User: The target is an HPt (histidine-containing phosphotransfer) domain-containing protein from Oligoflexales.

Target sequence: MSVAVRKEQFEDHPILDAAKLQSIKDLADGDDEFFSELTDLFFERAPLLLGEMQSSLSEADAGKFERSSHALKGTSGNLGAMKMMKICEELETMGRNNSLDGAQDLLDELQQIYPLTEKELKDHWL

Starting nanobody, numbered sequentially: QVKLEESGGGLVQAGGSLRLSCAASERISNIQVTAWFRQAPGAEREFVAVILSRSGRTYYADSVKGRFTISRDNAKVTVYLQMNNLKREDTAVYFCAVDGLSGSSSGDLFADYWGQGTQVTVSS

Here is the predicted structure of the unmutated complex.
Amino acid sequence: MSVAVRKEQFEDHPILDAAKLQSIKDLADGDDEFFSELTDLFFERAPLLLGEMQSSLSEADAGKFERSSHALKGTSGNLGAMKMMKICEELETMGRNNSLDGAQDLLDELQQIYPLTEKELKDHWL
Amino acid sequence: QVKLEESGGGLVQAGGSLRLSCAASERISNIQVTAWFRQAPGAEREFVAVILSRSGRTYYADSVKGRFTISRDNAKVTVYLQMNNLKREDTAVYFCAVDGLSGSSSGDLFADYWGQGTQVTVSS
């Protein structure tokens, strides 16, 4: 699967799902500190999980790669970070199947998307 | 793979109290968020309460504010839901979840991080 084909595969997913983010804000009944604490938790965890995904991939540890991909998928999905979530879903599947061919390219893409996700949250939702 | 186990449910009369517990099958590193959800018969799963482990801040659905209290015993990595002044409308299966928080519109929490649920039945 070429890099161009993988980029098209994820083009249909927004960086952030605005409806989901609004539902989270509605849950807090206008408490901005609630929302900011959830995003702060994401900002703290995502770089750590990306690092674990990279180290597990370098070590060819498919089990650890699957678990760290699963964790980042969850934290991304919970905040409506749909593009990150969908890439993590594919990486999780690769780890589960013990078939890591092409995983580095997707992880590189994921690492490029994370700072865009962070900026969007900070610029438009915080 | 982490499994969560809820306990403490049961049958109680309106106005009564129950305390639910949520325990992990093994220590989960880096848990930052624990939440309770509930699902009444024929209804969608709905948010009840959440605790942020780092700050200890808690938030509640409007329907349970002032009656329910979520808390955490960090020494045992156990989260509790104290339910006071129970009403018939509180009848549901109660689930705990970790690192999952979603609004009513897209509640996509991972099943690996959900418990099996504990039944709470409030009689009039």

Model: All structures and binding outcomes here are computational estimates; none has been measured.

User: What happens to affinity when the binder changes Leu52 to Phe and Gly100 to Ala?

Model: Predicted affinity rises sharply, and this mutant becomes the reference. The starting design has no reliable placement on the target, whereas Phe52 in CDR2 now rests against target Phe34, Glu37 and Leu38. Ala100 in CDR3 makes no consistent contact. An aromatic ring plausibly suits that largely hydrophobic patch, but neither change is tested alone.

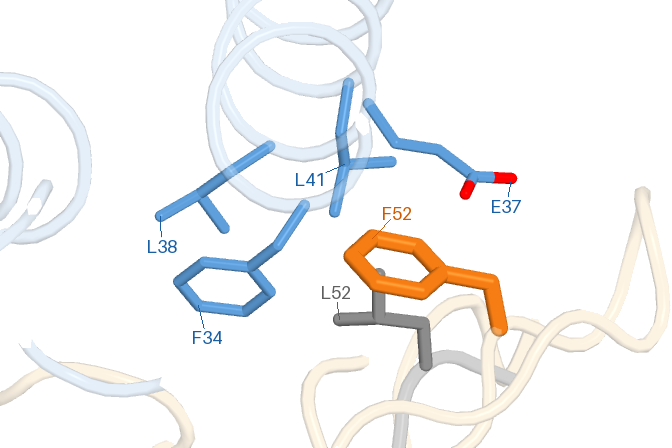
Leu52 to Phe near target Phe34, Glu37, Leu38 and Leu41, with the old side chain gray, the new orange and the target blue. These views use one predicted model apiece and draw its polar contacts as dashes; the description keeps to bonds found in a majority of the models.

User: Which way does binding move with Val50 to Ile and Arg57 to Lys?

Model: Predicted binding hardly moves, so the reference stays. Ile50 meets target Phe34 as valine does. Lys57 keeps arginine's salt bridge to target Glu37 and adds one to Glu33, but loses the packing against Glu37. Other contacts also go, including binder Tyr59's hydrogen bond, so gains and losses may cancel.

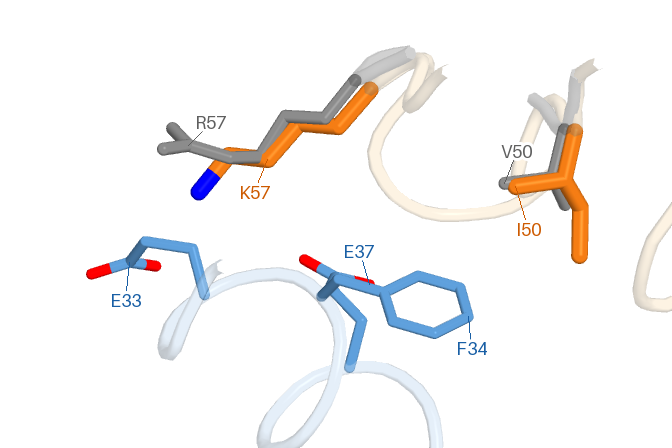
Val50 to Ile and Arg57 to Lys, with target Glu33, Phe34 and Glu37.

User: Would you keep or drop Arg54 to Lys with Asp112 to Ser?

Model: Keep the pair; predicted binding improves, making this the reference. Lys54 preserves the salt bridge to target Glu44, and position 112 has no stable contact either way. Binder Gln32 gains a hydrogen bond to target Arg45, which may help, though neither change can take sole credit.

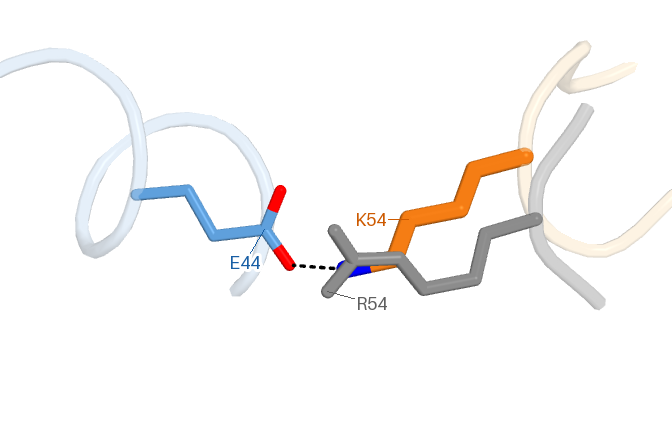
Arg54 to Lys beside target Glu44.

User: Would Tyr59 to His with Ser106 to Gly be worth adopting?

Model: No, predicted binding declines steeply. Tyr59 lies across target Asp31, Glu33, Phe34 and Glu37, hydrogen-bonding to the last. Histidine loses Glu33 and Glu37, bonding instead to Asp31 and the Leu27 backbone. Gly106 gives up a faint contact with target Gly74. Tyrosine's longer reach may matter, but the two effects are mixed.

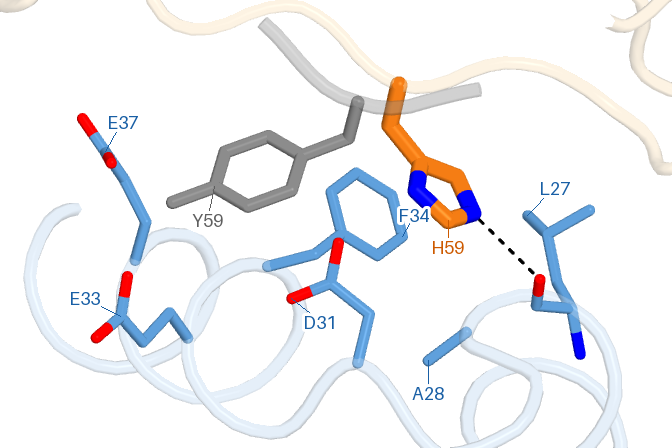
Tyr59 to His among target Leu27, Asp31, Phe34 and Glu37.

User: Is Tyr59 to Asp with Asp108 to Tyr neutral?

Model: No, it is predicted to be highly detrimental. In the reference, Tyr59 has its broad footprint and Asp108 grazes target Asn78; the mutant cannot be placed reliably. Replacing a ring with a negative charge beside target Asp31, Glu33 and Glu37 is a plausible cause, though Tyr108 may contribute.

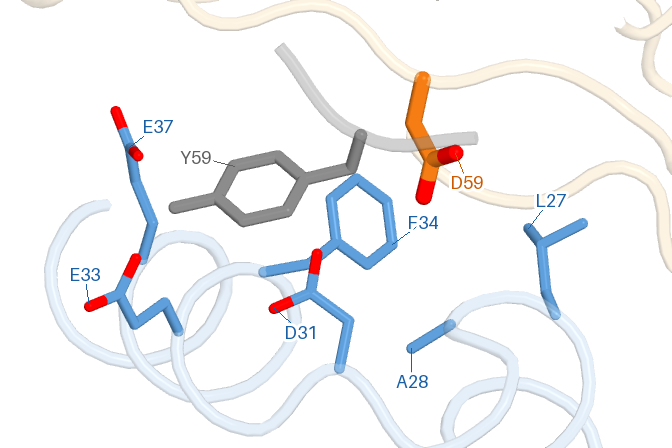
Tyr59 to Asp near target Asp31, Glu33, Phe34 and Glu37.

User: How does Leu101 to Gly affect binding strength?

Model: Computed binding strength increases, and this mutant becomes the reference. Leu101 in CDR3 presses against target Arg45 and Leu49, while glycine only brushes Arg45, Ala71 and Thr75. Lighter contact doesn't itself explain the gain; glycine may let the loop adopt a more comfortable shape.

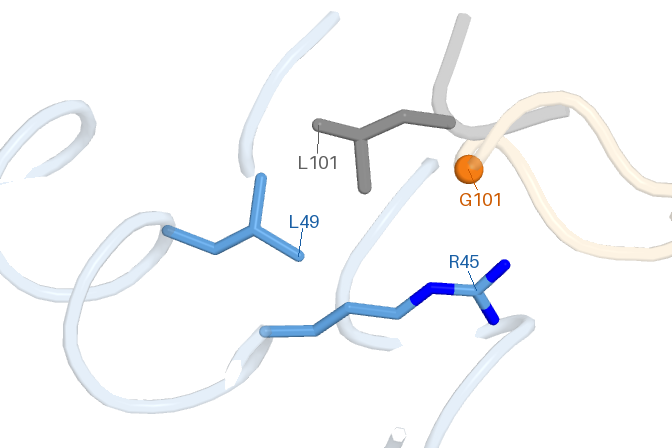
Leu101 to Gly beside target Arg45 and Leu49.

User: What happens to affinity with Ser55 to Asn and Tyr59 to His?

Model: Predicted affinity falls, so the reference stands. Asn55 retains serine's hydrogen bond to target Glu37. His59 again leaves Glu37 for the Leu27 backbone, and binder Phe47 and Asp62 lose their packing against target Ala28 and Asp29, respectively. Both His59 mutants rank lower, which casts suspicion on histidine without isolating it.

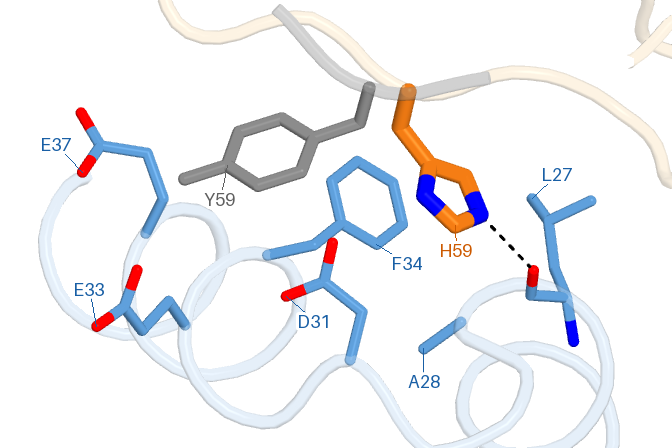
Tyr59 to His with target Leu27, Ala28, Phe34 and Glu37.

User: In which direction do Phe52 to His and Gly101 to Glu take binding?

Model: Far downward, by prediction. No dependable binding arrangement emerges, so the new contacts are unknown. Polar histidine may replace phenylalanine poorly against target Phe34 and Leu38, while glutamate removes glycine's backbone freedom.

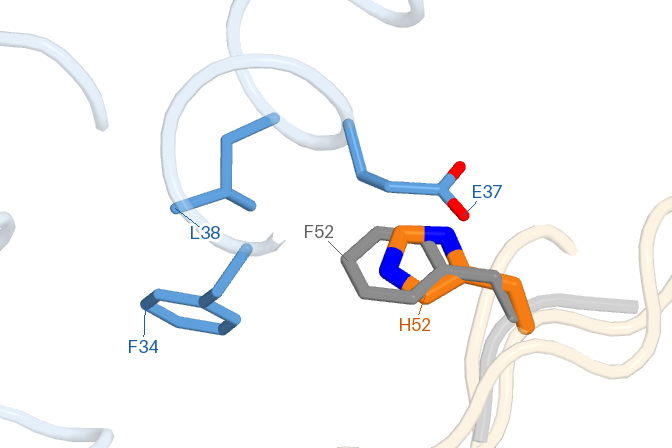
Phe52 to His, overlaid on the reference pose, with target Phe34, Glu37 and Leu38.

User: Would you keep or drop Gly107 to Ser with Ala111 to Leu?

Model: Drop them; modelled binding suffers. Gly107 skims target Lys20 and Asn78, whereas Ser107 and both residues at 111 lack persistent contacts. The effect may be indirect: binder Phe110 gains contacts, but binder Gln32 loses its hydrogen bond to target Arg45, and binder Lys65 its salt bridge to target Asp29.

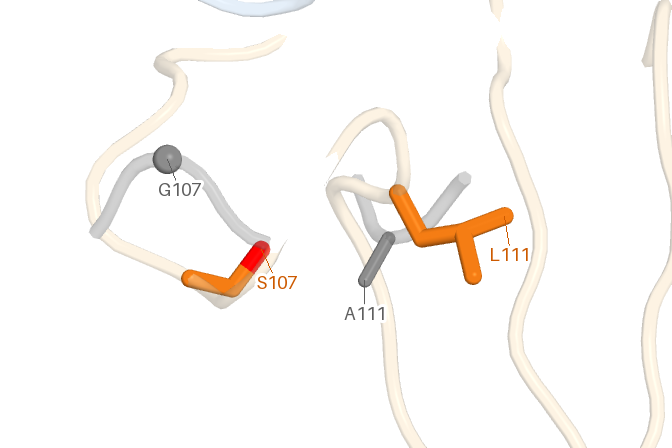
Gly107 to Ser and Ala111 to Leu, with the reference overlaid on the mutant's pose.

User: Would Asp99 to Tyr be worth keeping?

Model: No, expected binding declines greatly. Asp99 forms a salt bridge with target Arg45. Tyrosine trades it for hydrogen bonds to target Thr75 and Asn78, and binder Gln32 also lets go of Arg45. This single change suggests that pairing with Arg45 is worth more than the new bonds.

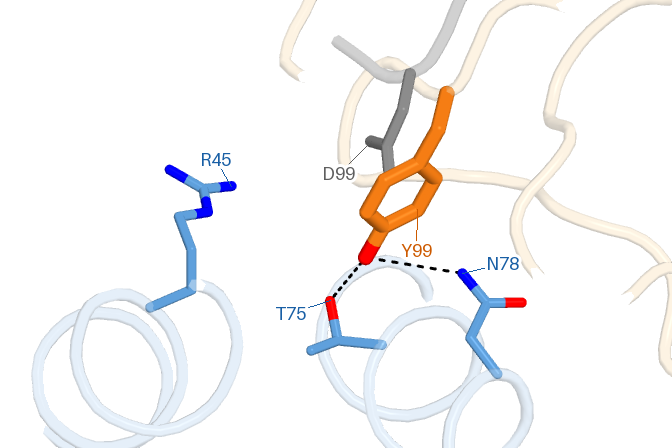
Asp99 to Tyr among target Arg45, Thr75 and Asn78.

User: Is Ser55 to Leu with Gly101 to Leu neutral?

Model: No, the prediction is strongly detrimental. Leu55's side chain cannot replace serine's hydrogen bond to target Glu37, and binder Arg57 loses its salt bridge there. Leu101 lightly meets target Arg45 and Leu48, reversing an earlier favorable change. Losing the bonds to Glu37 probably adds to that cost.

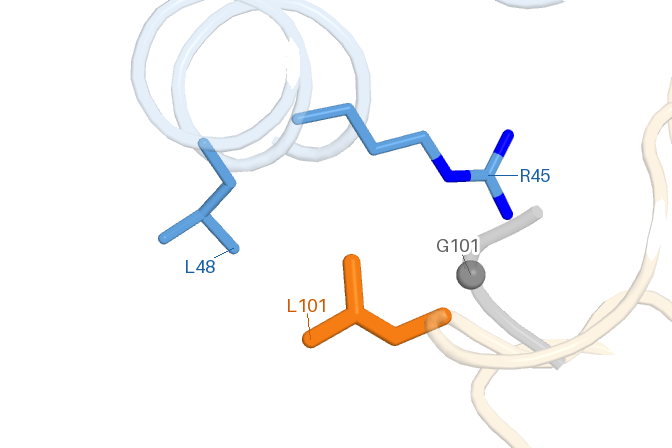
Gly101 to Leu near target Arg45 and Leu48, with the reference overlaid on the mutant's pose.

User: What is the impact of Phe52 to Arg?

Model: Predicted binding strength decreases sharply, leaving no trustworthy model of the complex. Phenylalanine sits against target Phe34, Glu37 and Leu38. Arginine could in principle pair with Glu37, so the result suggests that this spot needs hydrophobic packing more than complementary charge.

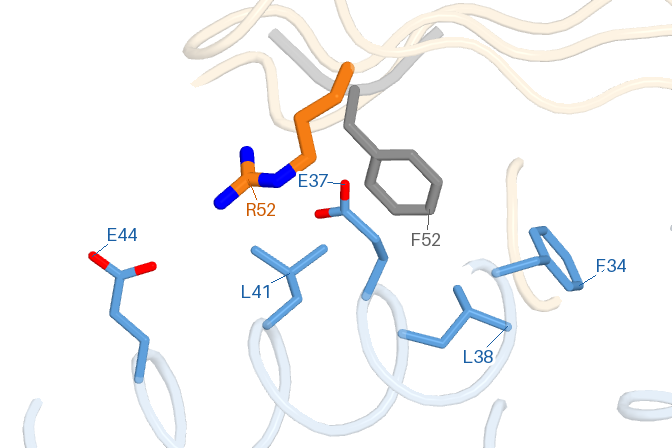
Phe52 to Arg, overlaid on the reference pose, near target Phe34, Glu37 and Leu38.

User: What happens to affinity with Gly101 to Glu alone?

Model: Computed affinity falls. Glycine's light contacts give way to a backbone hydrogen bond with target Arg45, but no salt bridge forms. The fall is smaller than when His52 accompanies this change, implying that histidine carries its own cost.

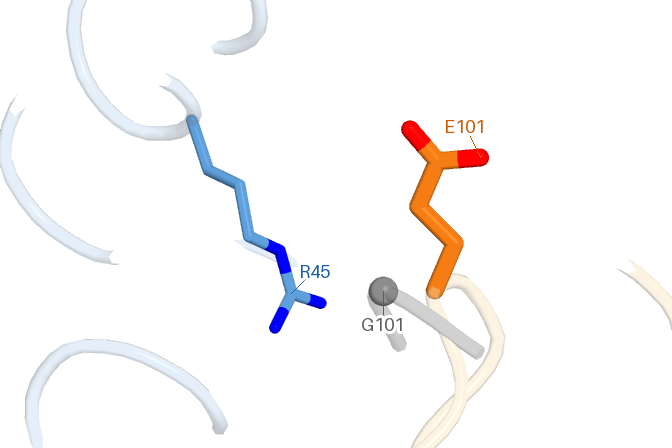
Gly101 to Glu beside target Arg45.

User: Which way does binding go with Phe52 to His and Ser102 to Met?

Model: Steeply downward in the prediction. Ser102 only grazes target Ala71 in the reference, and the mutant's placement is too uncertain to assign contacts. Losing Phe52's hydrophobic packing would fit the earlier results, although methionine may also interfere.

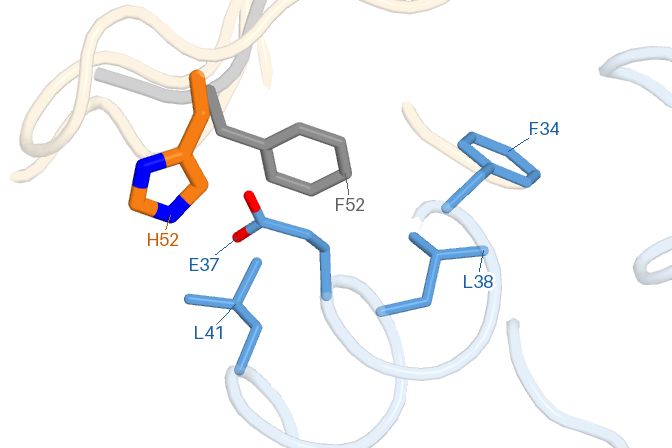
Phe52 to His, overlaid on the reference pose, with target Phe34, Glu37, Leu38 and Leu41.

User: Would you keep or drop Ser102 to Trp?

Model: Drop it; predicted binding suffers badly. A glancing contact with target Ala71 becomes one with Asn78, which hardly explains so large a loss. The bulky ring may disturb how CDR3 sits.

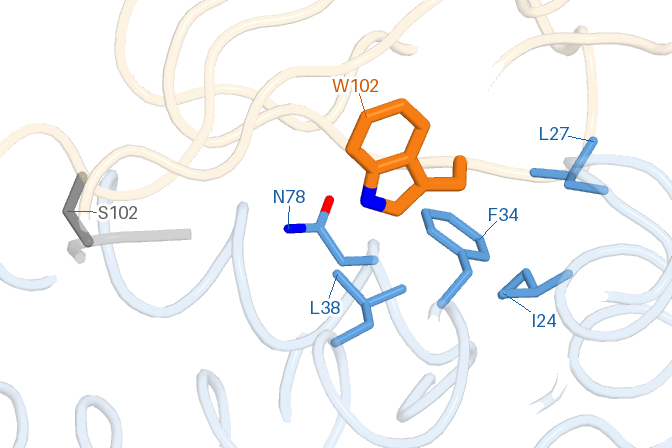
Ser102 to Trp near target Ile24, Phe34 and Asn78, with the reference overlaid on the mutant's pose.

User: Would Gly101 to Ala be worth adopting?

Model: No, modelled binding declines. Alanine still brushes target Arg45 but no longer Ala71 or Thr75. Since leucine, glutamate and even small alanine trail glycine, this position seems to favor backbone flexibility or the absence of a side chain.

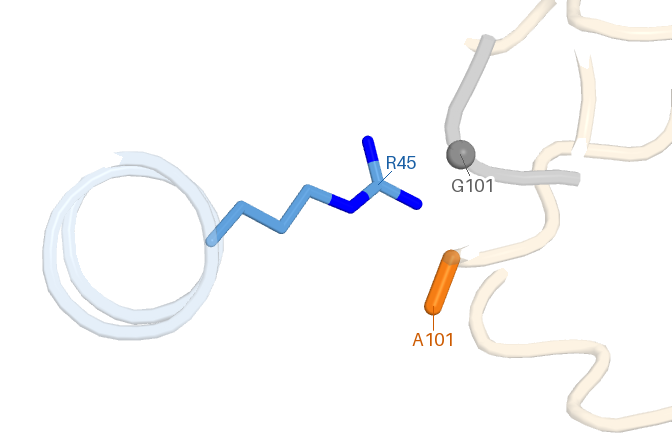
Gly101 to Ala beside target Arg45.

User: Is Ser102 to Tyr with Leu109 to Tyr neutral?

Model: No, it is predicted to be detrimental. Tyr102 meets target Ala71 more fully than serine does, and position 109 moves from target Asn78 to Ser23, Ile24 and Leu27. Binder Tyr59 loses its packing against target Glu37, which may offset these additions, but the contacts don't settle the cause.

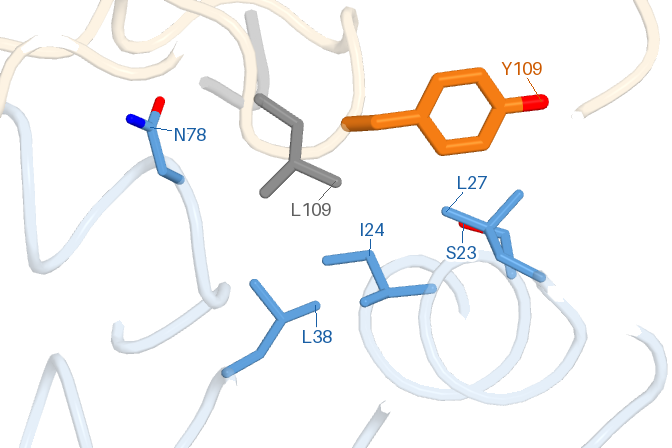
Leu109 to Tyr among target Ser23, Ile24, Leu27 and Asn78.

User: Which design ranks highest overall?

Model: The reference carrying Leu52 to Phe, Arg54 to Lys, Gly100 to Ala, Leu101 to Gly and Asp112 to Ser. It is predicted to bind far better than the start, with a confidently modelled interface.

Final sequence: QVKLEESGGGLVQAGGSLRLSCAASERISNIQVTAWFRQAPGAEREFVAVIFSKSGRTYYADSVKGRFTISRDNAKVTVYLQMNNLKREDTAVYFCAVDAGSGSSSGDLFASYWGQGTQVTVSS

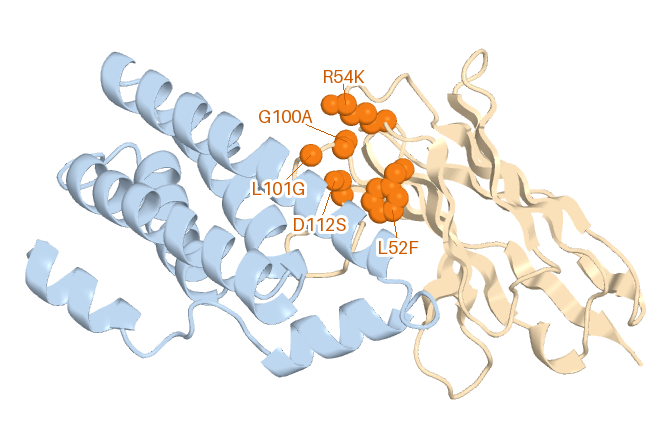
The final complex, target pale blue and binder pale orange, with side chains that differ from the start as orange spheres.

User: What does this target want from a binder?

Model: The predictions favor a hydrophobic center with polar partners around it. Binder Val50, Phe52, Tyr59 and Phe110 gather around target Phe34, with phenylalanine preferred at 52 and, judging from paired changes, tyrosine at 59. Target Glu37 takes hydrogen bonds from binder Ser55 and Tyr59 and a salt bridge from Arg57. Binder Lys54 and Lys65 supply positive charges for target Glu44 and Asp29, while the binder's acidic Asp99 and polar Gln32 hold target Arg45.

In CDR3, the predictions favor glycine at 101 and small serine over tryptophan at 102. They argue against polar or charged replacements for Phe52, giving up the bonds to target Glu37, and trading Asp99's salt bridge for new contacts elsewhere.